# Shaping a helical minibinder against a glyoxalase-like domain

The target was a bacterial glyoxalase-like domain protein. Its binding site combined a largely hydrophobic stretch of β-strands with a neighbouring helix and several loops. The binder was a 66-residue helical miniprotein. All structures and outcomes described here were computed, and none was measured.

Target sequence: MEGPYHIGVGVEDLEAAIADLEHLGMRFTPIQTRNKPMVGPNGPFDAELRFVYTIDGPPHFELVDAPEGSGLAPTVWHLGYWVKDLKAATKKMTDEGATVTLRYDSPDNEPSGFAYLTLPTGVTIELVDEIGRGKLQAMLGH

Starting binder sequence: LEEEVDEILRLAEPFKGSPFYRLVEEELDAIRRYIRRGPDREILAEKLRVIRAVVERVRRRREERQ

Predicted starting complex, target first:
């Protein structure tokens, strides 16, 4: 597993957070939206996942729209890593005591695309299937 | 690690009062609590390194606008 390519934070109001950070000189991708069933700490739920990355990086700074009550609390402050085999990497982490806290709801109940994990220390990481590198490059305008 | 927390806050001083500073400050306070719990220092050091990199980038962008 190579070093993290982003650090992210869930915020109460994505548009407000973008504007605040643009005033400090950051530049962001257009808002990305994914509407898919999720599994969180309280079980399955439907979510509108909205997020941006800074243009500058790696490491990129990511903002996730995660207002209170959204079910997206697991996105609060996390390191994001590319992985070659998401299912194997996730299993290795859970065998070592981590807990999967957010993923897409999938037919095989295994991670697809990404997985958020909380380590035994309390730190949150996100494992991202590296097949998604091209999606990131397209978001950045590359 | 606790010295790096203090250094990151010092580097972020120009943005004190901003929502960005508050986000960083809150997470660094959480990291202090994790440091006190025990010895899983590698992931915390990596997190601090990335937070520092973001803060330094904001500092450079601000300096370029002056």
């Amino acid at each position: 597993m190579e070093g993290p390519y982003h650090i992210g934070v869930g915020v109460e109001d994505l548009e407000a957070a973008i504007a605040d950070l643009e005033h400090l000189g950051m530049r962001f991708t257009p808002i990305q939206t994914r509407n898919k069933p999720m599994v969180g700490p309280n079980g399955p739920f439907d979510a509108e996942l909205r997020f941006v990355y800074t243009i500058d990086g790696p490491p990129h700074f990511e903002l996730v729209d995660a207002p209170e009550g959204s079910g997206l609390a697991p996105t609060v402050w996390h390191l994001g890593y590319w992985v070659k085999d998401l299912k194997a990497a996730t299993k290795k982490m859970t065998d070592e005591g981590a807990t999967v806290t957010l993923r897409y709801d999938s037919p095989d109940n295994e991670p697809s695309g990404f997985a958020y994990l909380t380590l035994p220390t309390g730190v949150t990481i996100e494992l991202v299937d590296e097949i998604g590198r091209g999606k990131l490059q397209a978001m950045l305008g590359h | 690690l606790e010295e790096e927390v203090d250094e990151i806050l010092r580097l972020a001083e120009p943005f004190k009062g901003s929502p960005f500073y508050r986000l960083v400050e809150e997470e660094l306070d959480a990291i202090r609590r994790y440091i006190r719990r025990g010895p899983d220092r590698e992931i915390l050091a990596e997190k601090l390194r990335v937070i520092r990199a973001v803060v330094e980038r904001v500092r450079r962008r601000r300096e370029e606008r002056q």

In the starting model, binder helix 2 lay against target D20, L21, L24 and W77. Helix 3 crossed target L79, I7 and F61 and reached the loops bearing target M26 and D56. Each variant was made from the current lead, initially this starting design, and compared with it. Residues belong to the binder unless identified as the target's.

## The hydrophobic face and its bordering loops

The F20I+K47F variant was predicted to destabilize the complex severely. F20 had rested against target L21, L24 and F61, and K47 against target I7 and L79. The variant could not be placed reliably on the target, so its new contacts were unknown, and neither replacement could be blamed individually.

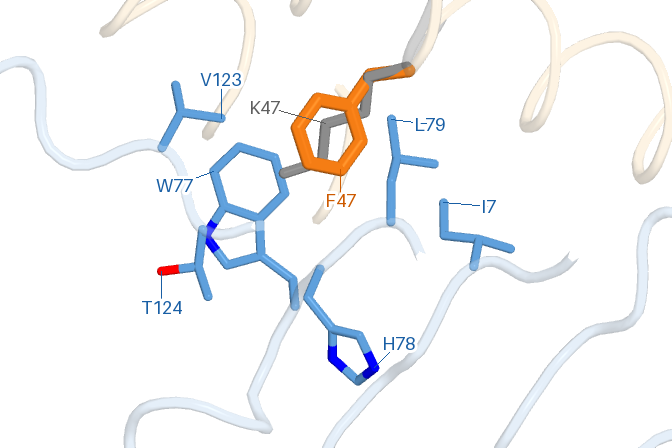
K47F is shown near target I7, W77, L79 and V123, with the old side chain gray, the new one orange and target residues blue. Dashes in these pictures mark polar contacts in a single prediction; the discussion ignores those that don't recur across predictions.

R57M was predicted to stabilize the complex, and this variant became the current lead. Arginine had touched target D56 and hydrogen-bonded to the backbone of target D56 and P59. Methionine gave up those bonds and settled against target M26, T54 and D56, while F15 gained contact with target L24. A flexible nonpolar chain apparently suited this patch better than a charged one, despite the nearby aspartate.

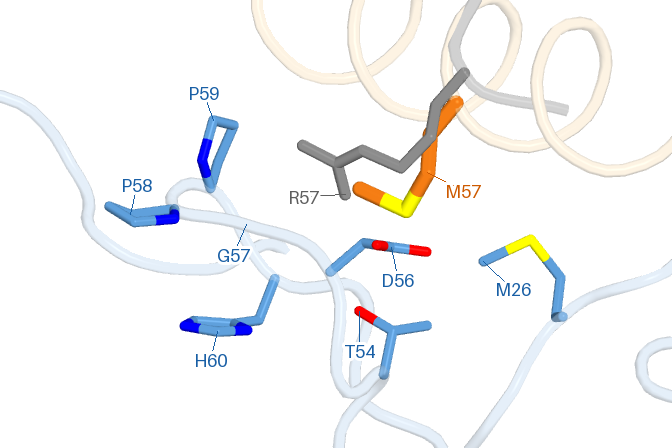
R57M is shown beside target M26, T54, D56 and P59.

A large destabilization was predicted for L23Y. Leucine, on helix 2, had only grazed target V9, V11 and W77. Tyrosine pressed against target V11, and elsewhere I51 gained target W77 while R61 lost target M26. These small shifts did not explain so large a penalty, although the bulky ring and its hydroxyl may have been hard to accommodate.

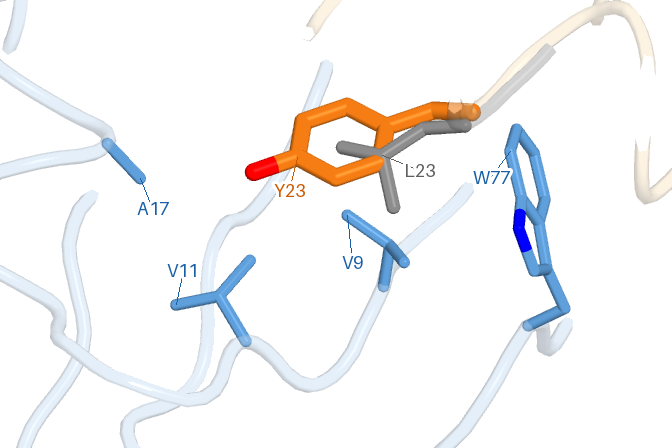
L23Y is shown among target V9, V11, A17 and W77.

Together, F15L+S18V+E27D were predicted to destabilize the complex greatly. In the loop before helix 2, F15 had leaned on target L24 and S18 had brushed it, while E27 in the helix lay against target W77. No dependable bound arrangement emerged, leaving the cause unresolved.

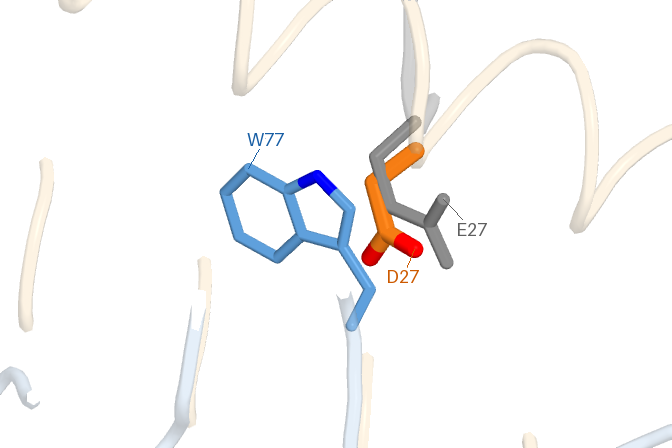
E27D is shown next to target W77.

P19L+V50M was predicted to stabilize the complex, and both replacements joined M57 in the current lead. Proline had touched target D20. Leucine also reached target A17, and the backbones of L19 and F20 formed hydrogen bonds to target D20. Unlike proline, leucine has a backbone NH to donate.

On helix 3, M50 kept valine's contacts with target I7, P59 and L79 and extended to target P4 and H6. Either replacement, or both, could have supplied the gain.

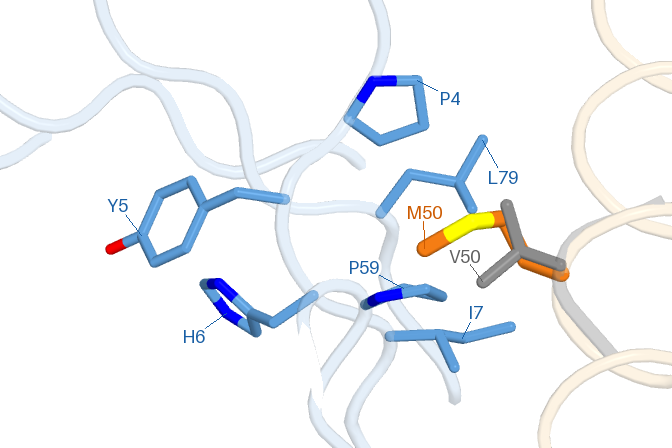
V50M is shown with target P4, H6, I7, P59 and L79.

## The strand surface and its rim

With E27M+Y34K, the prediction was a sharply destabilized complex. Methionine retained glutamate's contact with target W77. Y34 had by now only skimmed target T121, whereas lysine lay against target G122 and V123. Farther along helix 2, the backbone hydrogen bonds from L19 and F20 to target D20 disappeared, suggesting that the helix sat less favorably.

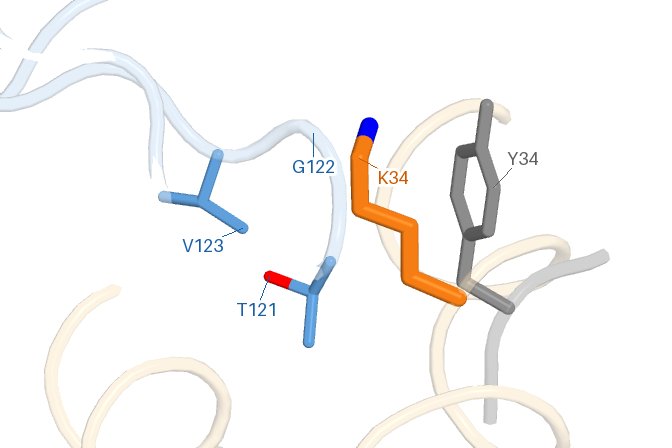
Y34K is shown near target T121, G122 and V123.

The combination L1M+M50D+M57R was predicted to destabilize the complex. Position 1 made no lasting target contact in either form. D50 lost methionine's reach to target P4 and H6 and put a charge against nonpolar target I7, P59 and L79. R57 regained a hydrogen bond to the target P59 backbone but lost target M26 and T54. Reversing the earlier gain at 57 probably contributed, as may the cost of stripping water from aspartate.

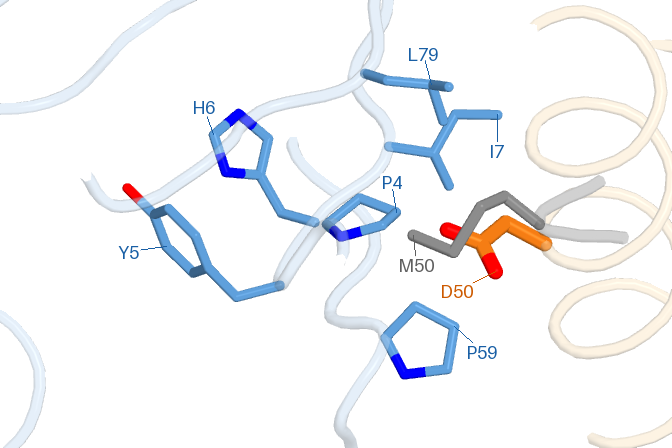
M50D is shown amid target P4, H6, I7, P59 and L79.

Y34K+K47M+R62Y was predicted to stabilize the complex, and all three replacements entered the current lead. K34 exchanged tyrosine's glancing contact with target T121 for a hydrogen bond to the target G122 backbone. M47 kept lysine's contact with target L79 and added target V123, removing a charge from a hydrophobic patch. Where R62 had scarcely reached target L24, Y62 rested on it and formed a hydrogen bond between their backbones.

The individual contributions could not be separated. However, K34 was evidently tolerable here, which cast suspicion on E27M in the earlier pair.

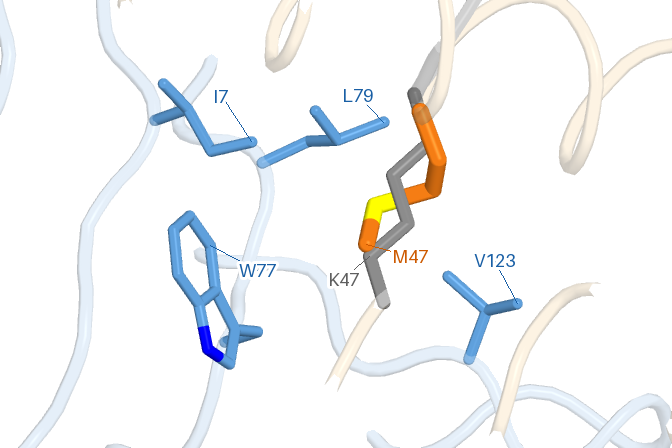
K47M is shown with target I7, W77, L79 and V123.

Destabilization was predicted for M50L+I51F. Leucine touched the same target residues as methionine, and phenylalanine added target I7 to isoleucine's contact with target W77. On helix 2, however, L23 lost its contact with target V9 and its backbone hydrogen bond to target W77, and V24 also parted from that tryptophan. The larger ring may have gained its contact at the neighbouring helix's expense.

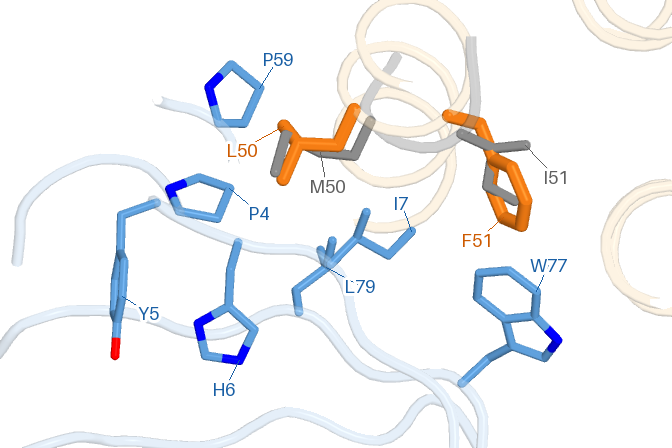
M50L+I51F is shown against target P4, H6, I7, P59, W77 and L79.

L23K was predicted to destabilize the complex. Lysine preserved the backbone hydrogen bond to target W77 but lost leucine's contact with target V9, and L19 drew away from target A17. Taken with L23Y, this suggested a preference for a nonpolar side chain of moderate size.

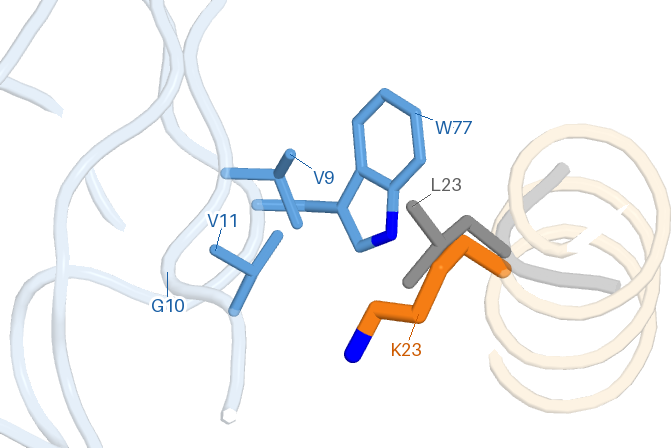
L23K is shown beside target V9, G10, V11 and W77.

For M47I+M57H, the complex was predicted to be destabilized. Isoleucine maintained methionine's contacts with target L79 and V123. Histidine still touched target M26 and D56 and hydrogen-bonded to the latter, but lost target T54. As with arginine, a polar bond may have been a poor trade for methionine's fit, although an effect of the branched I47 could not be excluded.

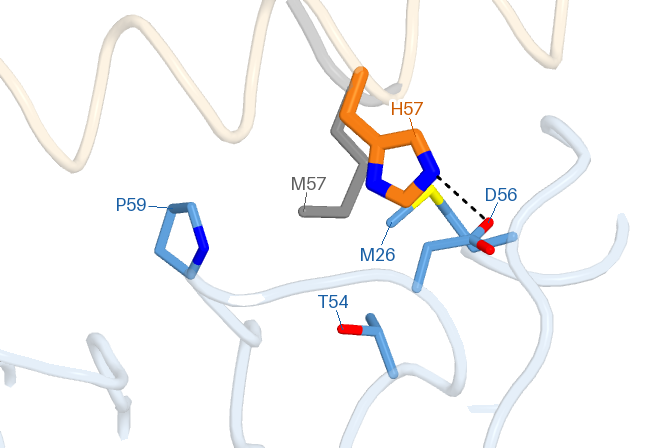
M57H is shown near target M26, T54, D56 and P59.

## Around target W77

On its own, E27R was predicted to destabilize the complex severely. Glutamate had lain against target W77, but the arginine variant had no trustworthy placement. Charge or size may have mattered, though the original contact did not reveal why this position was so sensitive.

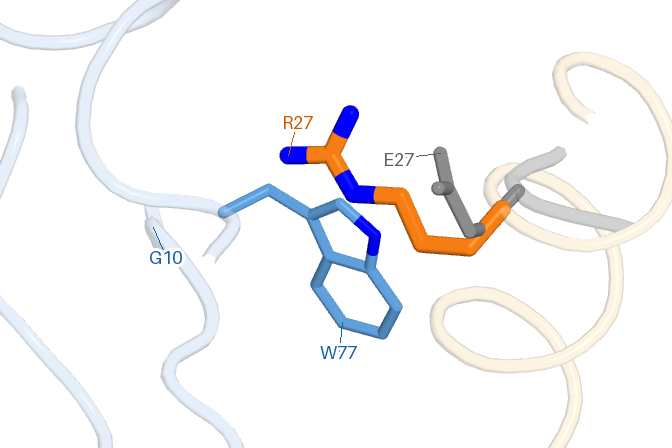
E27R is shown with target G10 and W77.

The pair L23Y+E27Y was predicted to destabilize the complex strongly. Y23 kept target V9 and added target V11 and A17, but lost the backbone hydrogen bond to target W77. Y27 retained target W77, reached target I7 and V9, and hydrogen-bonded to the target G8 backbone. Meanwhile, L19 lost target A17 and V24 lost target W77. Broader contact thus did not ensure a better predicted fit, and L23Y had already been unfavorable alone.

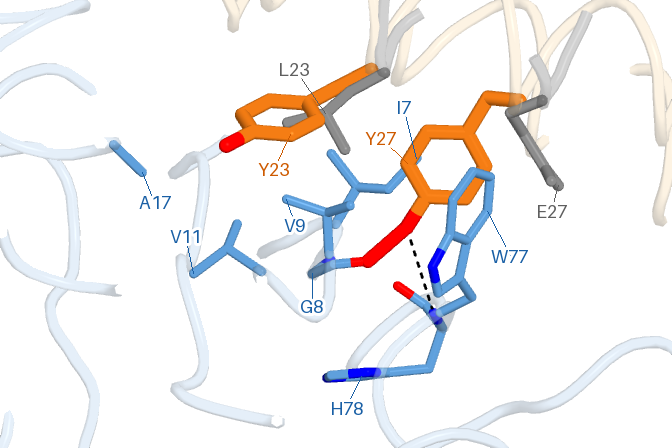
L23Y+E27Y is shown among target I7, G8, V9, V11, A17 and W77.

M47F was predicted to leave stability essentially unchanged, so the current lead kept methionine. Phenylalanine held on to target L79 and V123 and added target I7, W77 and H78, without evident benefit. Its acceptance here pointed to F20I as the likelier problem in the first variant, although the surrounding sequence had since changed.

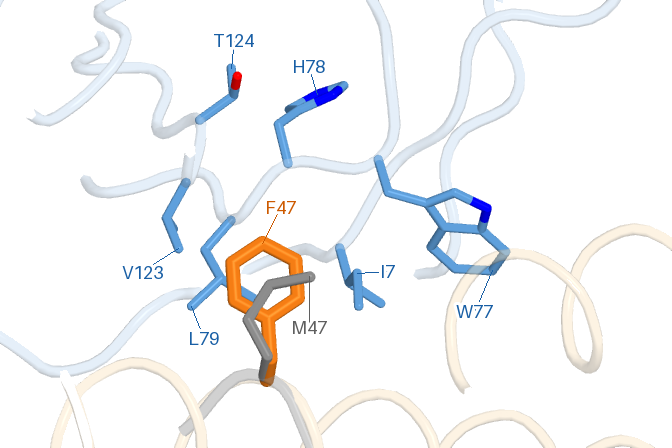
M47F is shown against target I7, W77, H78, L79 and V123.

## From the edge of the site to its centre

Predicted stability stayed about the same with D40H, and the replacement was not retained. Both side chains touched target T121 from the loop between helices 2 and 3, and in the variant I43 did so too. The negative charge at this peripheral position appeared dispensable.

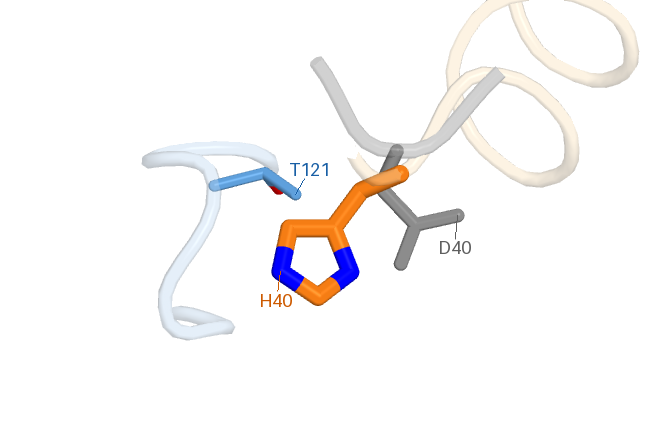
D40H is shown next to target T121.

L19P+V54E was predicted to destabilize the complex greatly. Proline still touched target D20 but lost target A17. The backbone hydrogen bonds from positions 19 and 20 to target D20 vanished, as did that from L23 to target W77. Glutamate kept valine's contact with target F61 and added target I7, bringing a charge into hydrophobic surroundings. Both replacements plausibly contributed.

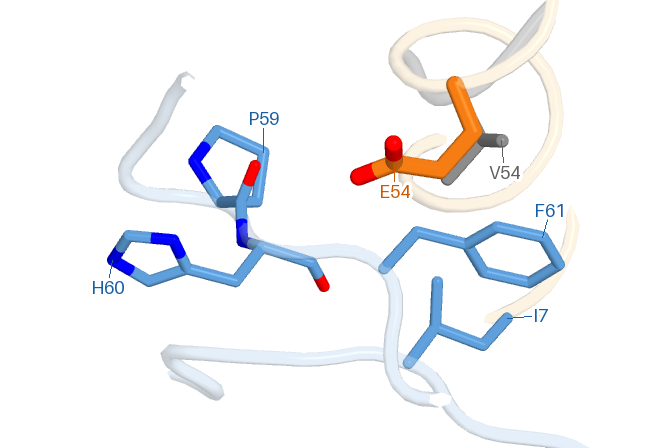
V54E is shown near target I7, P59, H60 and F61.

## The whole interface

The best design carried P19L+Y34K+K47M+V50M+R57M+R62Y and was predicted to form a far more stable complex than the starting binder, with a confidently modelled interface.

Final binder sequence: LEEEVDEILRLAEPFKGSLFYRLVEEELDAIRRKIRRGPDREILAEMLRMIRAVVEMVRRRYEERQ

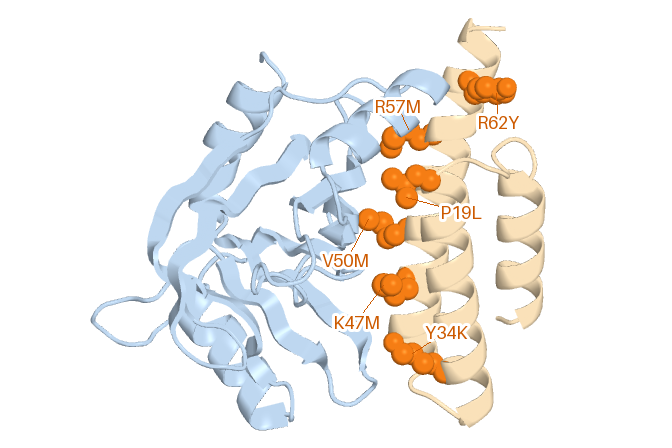
The final complex is shown with the target pale blue, the binder pale orange and the side chains that differ from the start as orange spheres.

The predictions favored a nonpolar stripe along helix 3: M47 on target L79 and V123, M50 around target I7 and P59, V54 on target F61, and M57 on target M26 and T54. Only the benefit of M57 was isolated, and position 47 accepted phenylalanine about as well as methionine.

On helix 2, they favored leucine at 19 with its backbone free to bond to target D20, a retained phenylalanine at 20, a medium-sized hydrophobic residue at 23, and glutamate at 27 beside target W77. At the rim, K34 and Y62 bonded to the target backbone and R61 paired with target D56, while position 40 tolerated aspartate or histidine.

The predictions disfavored tyrosine or lysine at 23 and arginine at 27 or 57. Less directly, combined replacements argued against other changes at 27, proline at 19, isoleucine at 20, phenylalanine at 51 and acidic residues at 50 or 54. Overall, they favored well-fitted nonpolar side chains that left the backbone hydrogen bonds of helix 2 intact.